Side-chain changes in a minibinder against an RES family NAD+ phosphorylase

The target was an RES family NAD+ phosphorylase from Gammaproteobacteria, or possibly one domain of it. Its site comprised exposed strand edges, an adjoining helix and several loops.

Target sequence: MAAFTHLGFGSRFANQEFGVYYAGDSLEAAVAETVFHKERELAAAGEASIELTMRAYTGKVALALHDIRGPEFRRYHVPDPDSYGESQAFAAQWRSKGANGFLYRSVRHPGGECIAAFKPKAVTIPVQGPHLKYFWDGDKQRITHWAEIGEAHQL

Starting binder, 68 residues: QNNMRAVVLAPENEEEEKEFKKMQELMKEAQKLEDELEDDDDDDEEIERELKKVLKQLQKLQNRLLPF

The two are predicted to dock like this:
């Protein structure tokens, strides 16, 4: 723990003082985004190779979001979580003005899109979706692939 | 309304179905209270207190969602 900063802890658009509901526009975008953070966690823990079982949940965007996908907002799409300070401050300003949330580019899945909802009404109630596995290779320190898996069948 | 999907992911565990149903209930309650804030200015302080309470409970369940 070499540095202490409250802005370095939290998510892209919040310093843990209010909740933000993040989602991808596709399963692939959500996987890529969550794989990135899971890799950092597993690498820091020195985890040996392991399979991780996940569940997807799907809703829909229900209110208009502020579109920040344009190049003028590139500084709020930084790849390094330790550098989220500017995007967190930007989001706090928009949230205080009553914004419903952001539509932004998926940093981990180029071409994909993400949302950050600031209000419960900005998204519908999600429904439970497929089971997935992430395959962590402890030697490569990567999640090398993922798979959608079927329902378990009882004998 | 926007038709954009909103896909999230969580680790699977043995309490998942129960936690998911509770999350759905809290989201519904939060949305209802948020609607009440938009439609009724006279009771905003009480509704805001209830909404904050619900959001704290919801946040505990949503902390199981994987970060983006």
């Amino acid at each position: 723990m070499a540095a202490f900063t409250h802005l370095g802890f939290g998510s892209r658009f919040a310093n843990q003082e209010f909740g933000v509901y993040y989602a991808g526009d596709s399963l692939e975008a959500a996987v890529a985004e969550t794989v990135f953070h899971k890799e950092r966690e597993l690498a820091a823990a020195g985890e040996a190779s392991i399979e991780l079982t996940m569940r997807a949940y799907t809703g829909k965007v229900a209110l208009a979001l502020h579109d920040i996908r344009g190049p003028e907002f590139r500084r709020y799409h930084v790849p390094d979580p330790d550098s989220y300070g500017e995007s967190q401050a930007f989001a706090a300003q928009w949230r205080s003005k009553g914004a419903n949330g952001f539509l932004y580019r998926s940093v981990r899945h180029p071409g994909g899109e993400c949302i950050a909802a600031f209000k419960p009404k900005a998204v519908t109630i999600p429904v439970q979706g497929p089971h997935l596995k992430y395959f962590w290779d402890g030697d490569k320190q990567r999640i090398t692939h993922w798979a959608e898996i079927g329902e378990a069948h009882q004998l | 309304q926007n038709n954009m999907r909103a896909v999230v992911l969580a680790p699977e565990n043995e309490e998942e179905e129960k936690e998911f149903k509770k999350m759905q209930e809290l989201m519904k309650e939060a949305q209802k209270l948020e609607d009440e804030l938009e439609d009724d200015d006279d009771d905003d302080e009480e509704i805001e207190r209830e909404l904050k309470k619900v959001l704290k409970q919801l946040q505990k369940l949503q902390n199981r969602l994987l970060p983006f």

All structures and binding effects described here were computed, and none should be taken as an experimental finding. The binder's strand paired with the target backbone between Thr53 and Val61, its first helix lay along target residues Pro120 to Pro126, and its second helix and tail reached toward target Tyr21 and His37. Each variant carried changes to the binder and was compared with the reference, the best design up to that point.

1. The L9I+E34R+P67A variant looked like a step backward in predicted binding. Ile9 remained in a largely hydrophobic target pocket, exchanging Ala56 for Thr34 and Met54, and Ala67 moved from target His37 to Tyr22. Arg34 lost the glutamate's contact with target Pro120 and its hydrogen bond to the Lys121 backbone. Placing a positive charge beside that lysine may have unsettled the helix.

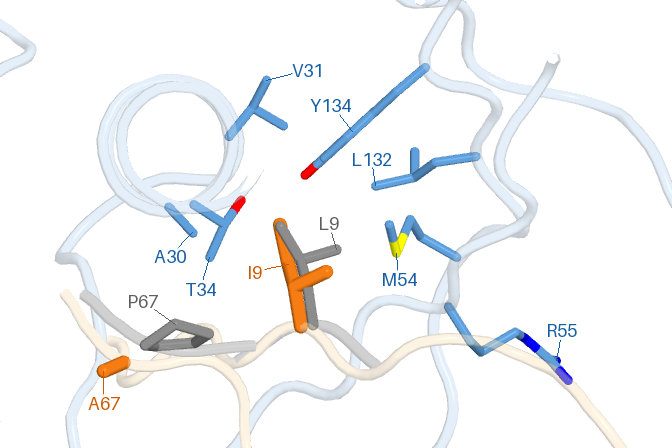
L9I and P67A with target Ala30, Val31, Thr34 and Leu132, showing old side chains in gray, new ones in orange and target residues in blue. These views use one predicted model apiece and draw its polar contacts as dashes; the discussion ignores those that don't recur across predictions.

2. The modeled complex suggested that A6V+D35N+P67G loosened binding. Val6 kept its backbone pairing with target Gly59 and reached Ala23 and Ile115. However, Asn35 reduced a salt bridge with target Lys121 to a hydrogen bond, and Gly67 only grazed target His37. The lost charge pair and a more flexible tail were both plausible costs.

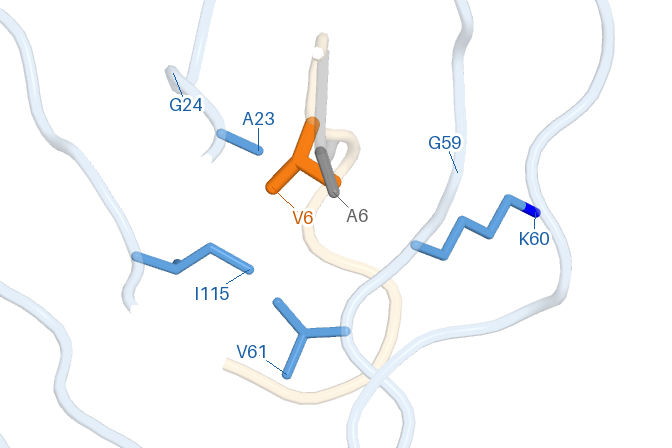
A6V beside target Ala23, Gly59 and Ile115.

3. With R5N+A10I+M23L, the binder was expected to bind more tightly, and this variant became the reference. Asn5 gave up a hydrogen bond to the target Asp25 backbone but bonded to Lys60 and rested on Thr58. Ile10 kept its backbone pairing with target Arg55 and added packing against Tyr57, while Leu23 merely brushed target Tyr21. A β-branched residue suits a strand, and removing arginine near a lysine may also have helped.

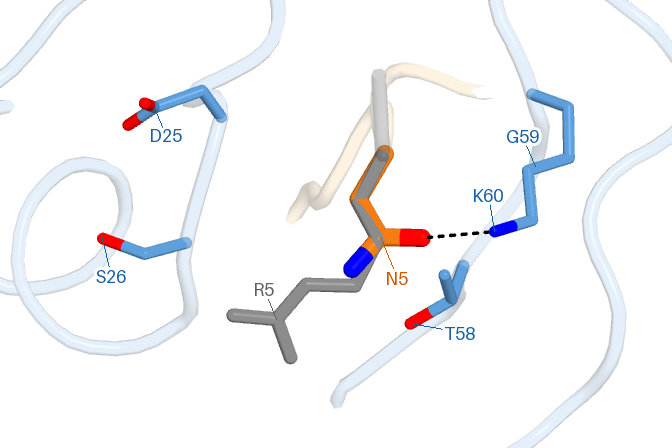
R5N among target Asp25, Thr58 and Lys60.

4. The N3E+V7F+L58V variant brought a predicted loss of affinity. Phe7 kept its backbone bond to target Gly24 but lay toward Asp25 and away from Ala30, suggesting that a ring fitted poorly where valine had sat. Glu3 lost a backbone hydrogen bond to target Lys60, and Val58 lost a marginal contact with target Pro120.

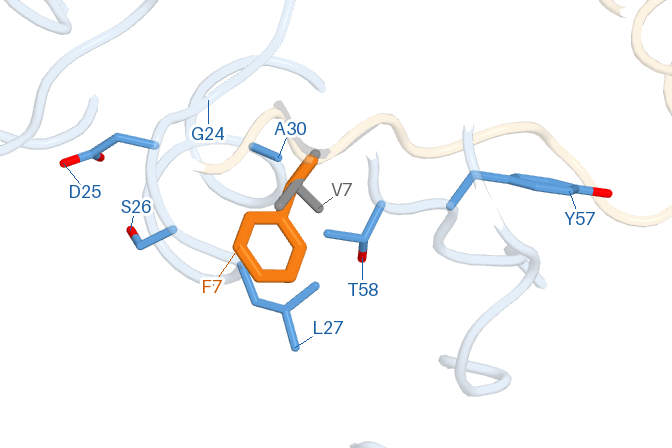
V7F near target Gly24, Asp25, Leu27 and Ala30.

5. V7L+Q62L+N63S looked like neither an advance nor a setback in the predictions. Leu7 also left target Ala30 but retained Ser26, Leu27 and Thr58, so the Ala30 contact seemed dispensable. Leu62 traded a hydrogen bond to the target Val20 backbone for packing on Tyr21, and Ser63 gave up only a faint touch on target Gln16.

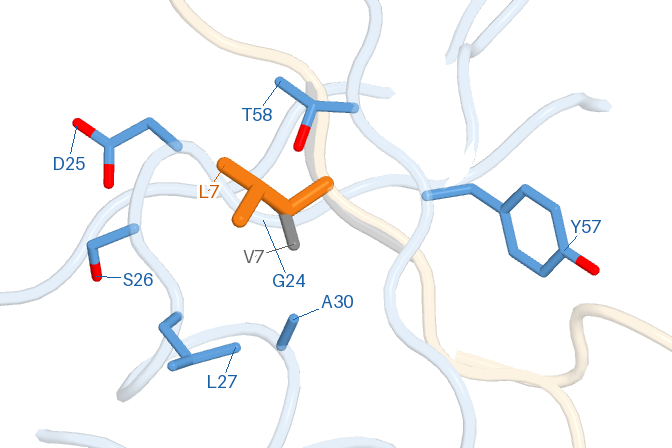
V7L near target Ser26, Leu27 and Thr58.

6. The modeled complex indicated that Q1N+E34M+Q62Y left binding essentially unchanged. Asn1 lost its hold on target Ala64 and Leu65, while Tyr62 added target Tyr21 in place of the Val20 hydrogen bond. Met34 lost the bond to the target Lys121 backbone but still covered Pro120, which suggested that a neutral side chain could serve here.

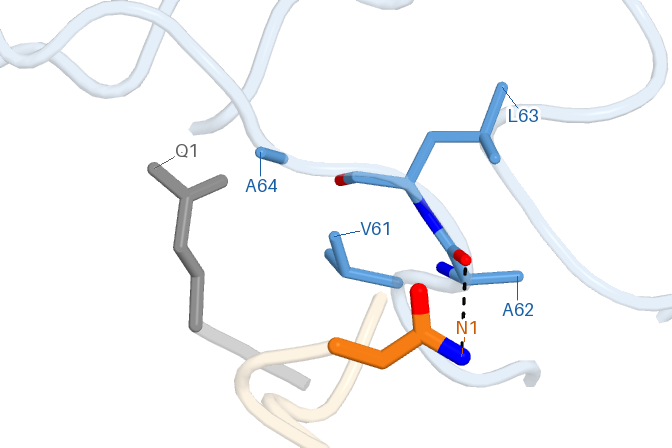
Q1N near target Val61, Leu63 and Ala64, with the old binder laid onto the new pose.

7. With E12I+M27F+L55G, the binder was expected to bind far less tightly. Ile12 could form neither the salt bridge to target Arg55 nor the hydrogen bond to His131. Phe27 shifted from target Ile125 and Pro126 toward Pro120 and Val123, and binder Phe20 and Gln24 also lost packing on Pro126. Gly55 lost target Pro120 and, as glycine often does, may have destabilized its helix.

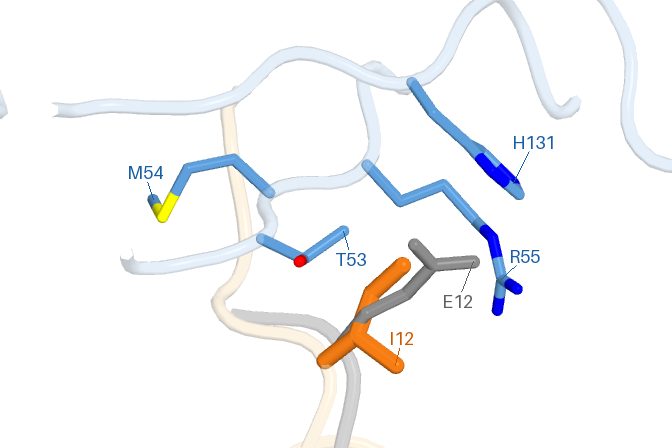
E12I beside target Thr53, Arg55 and His131.

8. For A6L+L9M+I10L, the prediction was a large loss of affinity. Leu6 touched more of the target, including Ala23, Val61, Ile115 and Val123, but may have crowded the paired strands. Met9 exchanged target Leu27 and Val31 for Thr34, and Leu10 preserved the contacts of isoleucine. Additional hydrophobic contact did not by itself make a better fit.

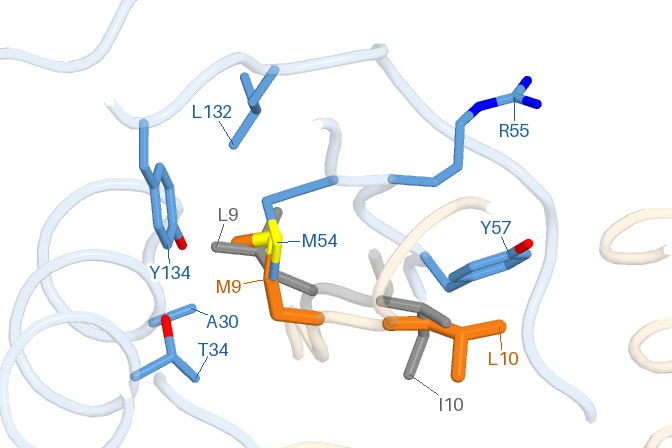
L9M and I10L with target Ala30, Thr34, Tyr57 and Leu132.

9. Q59H+L66F+F68I appeared to be an even trade in predicted binding. His59 lost a hydrogen bond to the target Gln16 backbone, and Phe66 extended from target Tyr21 to Tyr22. Ile68 left the pocket around target Tyr22, Ala30 and Cys114, and its backbone bonded to His37 and Tyr84 instead. These new contacts may have compensated for the vacated pocket.

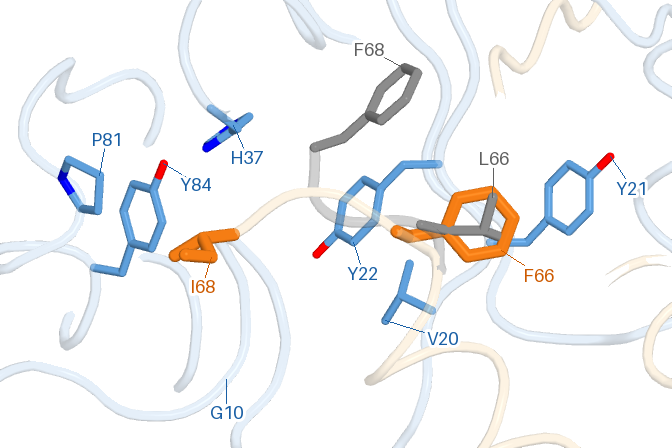
F68I and L66F near target Tyr21, Tyr22, His37 and Tyr84, with the old binder laid onto the new pose.

10. In the modeled complex, F20V+K28L+E34K weakened binding. The smaller Val20 kept target Tyr57 but no longer reached Pro126, while Leu28 rested on target Ile125 as lysine had. Lys34, like arginine earlier, lost target Pro120 and the Lys121 backbone bond, again suggesting that positive charge was unwelcome there.

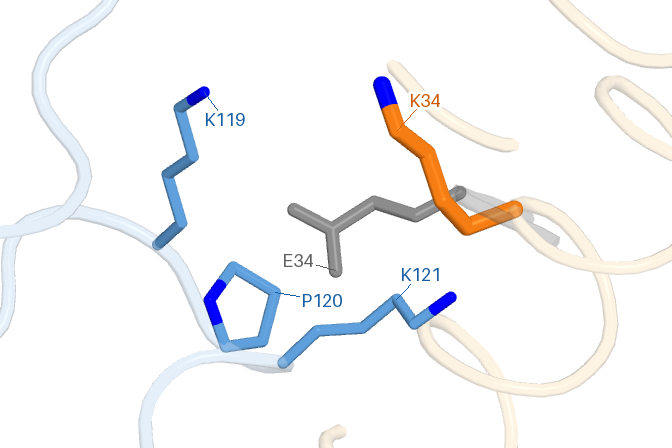
E34K beside target Pro120 and Lys121.

11. With F20G+Q59L+P67L, binding was expected to be much weaker. Gly20 removed the ring that had spanned target Tyr57 and Pro126, probably leaving a cavity and a less stable helix. Leu59 lost the bond to target Gln16, as histidine had in a neutral variant, and Leu67 stayed on target His37. Position 20 was therefore the likeliest cause.

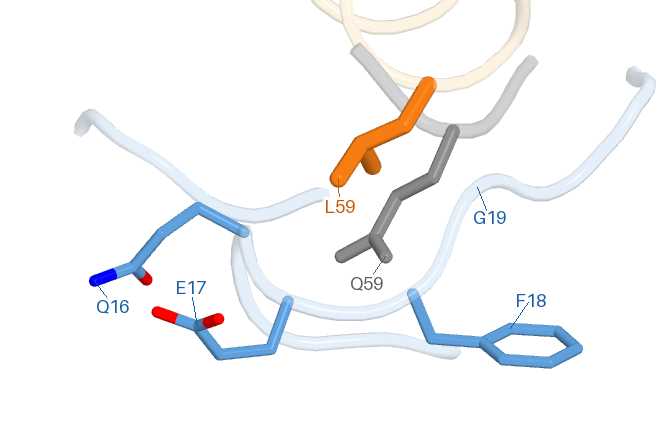
Q59L along target Gln16, Glu17, Phe18 and Gly19.

12. A6S+A30V+F68Y gave a predicted drop in affinity. Ser6 added a hydrogen bond to the target Gly59 backbone, and Tyr68 bonded to the target Arg12 backbone while losing Ala30 and Cys114. Val30 still met target Pro120, but binder Gln31 and Glu34 no longer packed there, so its extra bulk may have displaced the helix.

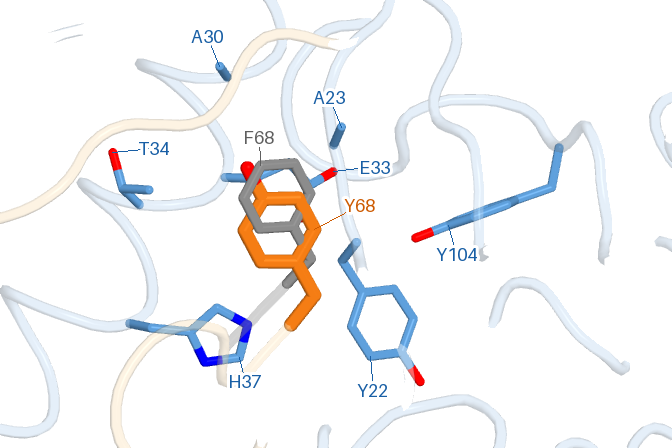
F68Y among target Tyr22, Ala23, Glu33 and Thr34.

13. M4F+A6E+E12S looked like a setback for predicted binding. Phe4 lost methionine's backbone pairing with target Val61 and its packing on Asp25, Val61 and Leu103. Glu6 brought a charge against hydrophobic target Val61 and Ile115, and Ser12 kept the bond to target His131 but lost Arg55. Neighboring binder residues also lost hydrogen bonds, consistent with fraying of the N-terminus.

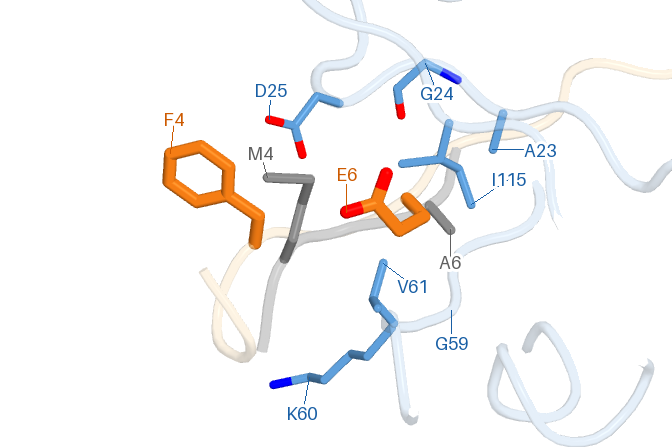
A6E and M4F near target Asp25, Lys60, Val61 and Ile115.

14. The model suggested that M4W+E12Q+P67T made no appreciable difference to binding. Trp4 preserved methionine's contacts and added target Arg69 and Glu113, so bulk alone seemed not to explain the earlier displacement of phenylalanine. Gln12 kept the bond to target His131 without the Arg55 salt bridge, implying that this bridge was not essential. Thr67 remained on target His37.

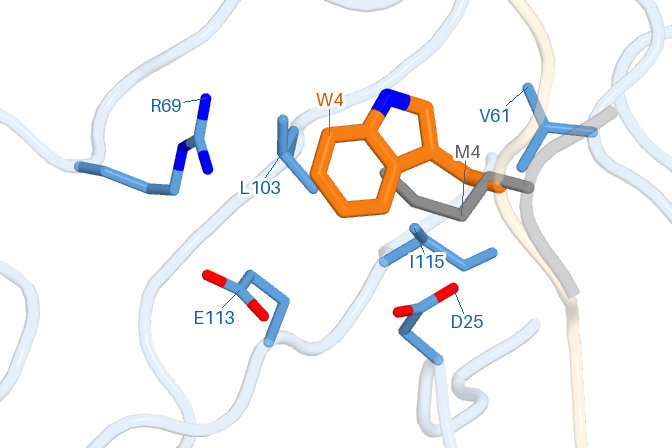
M4W with target Val61, Arg69, Leu103 and Glu113.

15. With N5E+N63L+F68Y, the binder was expected to bind about as tightly. Glu5 kept target Thr58 but lost the bond to Lys60, and Leu63 settled against target Gln16. Tyr68 again bonded to the target Arg12 backbone, this time retaining Cys114. Its tolerance here pointed toward A6S or A30V as the source of the loss in variant 12.

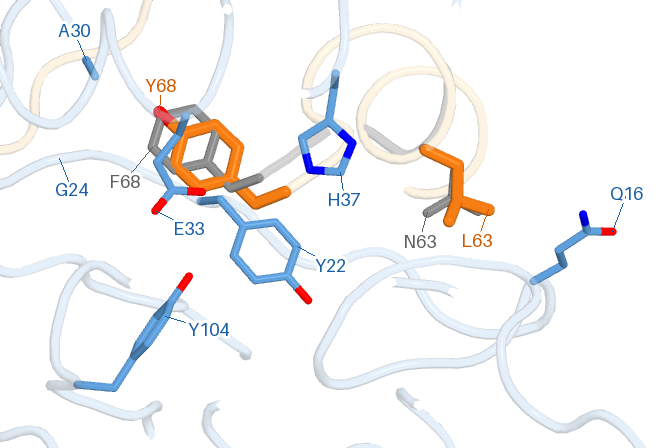
F68Y and N63L near target Gln16, Tyr22 and Glu33.

16. V8A+I10M+E38R produced a large predicted loss of affinity. Ala8 kept its backbone pairing but was too short to pack on target Ala23 and Tyr57, while Met10 retained the contacts of isoleucine. Arg38 replaced a salt bridge to target Lys121 with neighboring like charges. Both the gap and the repulsion probably contributed.

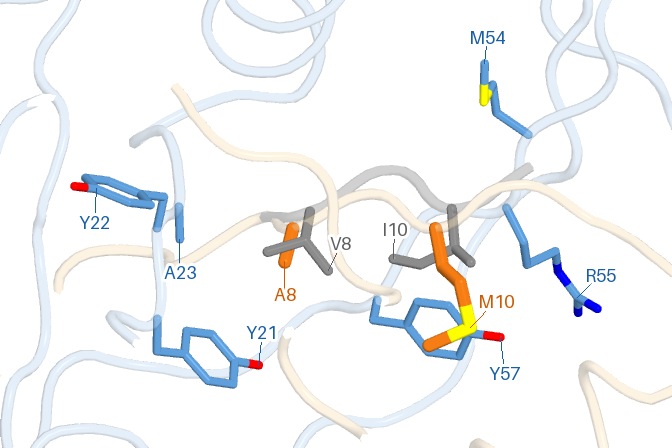
V8A and I10M with target Tyr21, Ala23 and Tyr57.

17. Q59A+Q62Y+P67K looked like an improvement in predicted binding and became the reference. Ala59 largely withdrew from the target loop at Gln16 to Gly19, and Tyr62 again added packing on target Tyr21. Lys67 kept target His37 and formed a new salt bridge with Glu41. Since Q62Y had already appeared in a neutral variant, this charge pair was a plausible source of the gain, although no variant isolated it.

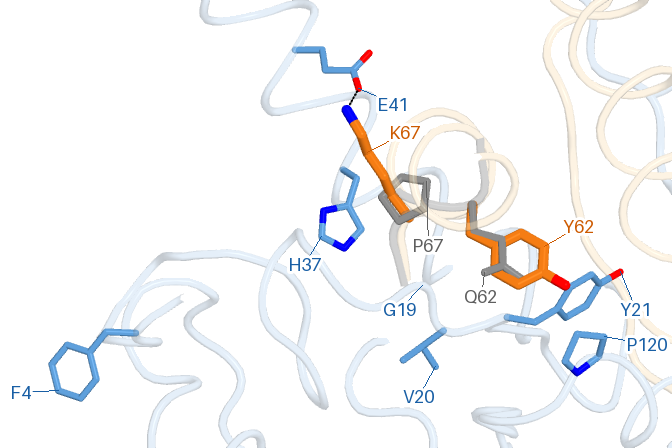
Q62Y and P67K with target Val20, Tyr21, His37 and Glu41.

The best design thus carried R5N+A10I+M23L from variant 3 and Q59A+Q62Y+P67K from variant 17. It was predicted to bind far better than the starting binder, with a confidently modeled interface.

Final binder: QNNMNAVVLIPENEEEEKEFKKLQELMKEAQKLEDELEDDDDDDEEIERELKKVLKQLAKLYNRLLKF

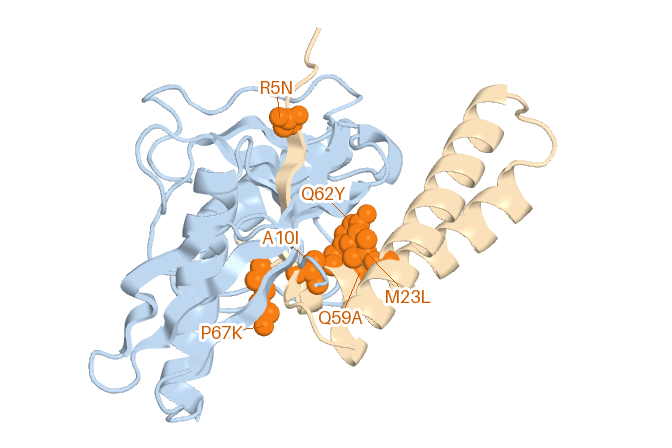
The final complex, with the target in pale blue, the binder in pale orange and side chains that differ from the start as orange spheres.

Because changes always came in groups, preferences at single positions remained inferences. The predictions favored a binder strand paired with the target backbone from Thr53 to Val61, carrying a small alanine at position 6, modest aliphatic side chains at 7 to 10, and glutamate or glutamine at 12 to bond with target His131. On the binder's first helix, they favored Phe20 across target Tyr57 and Pro126, Met27 against target Ile125, a small residue at 30, and acidic residues at 34, 35 and 38 around target Lys121, although methionine was tolerated at 34. The binder's C-terminal region was more permissive, and the best combination placed Tyr62 on target Tyr21, Lys67 beside target Glu41 and Phe68 against target Tyr22. The predictions argued against positive charge near target Lys121, enlarging binder position 6, shrinking positions 8 or 20, and introducing glycine into the helices.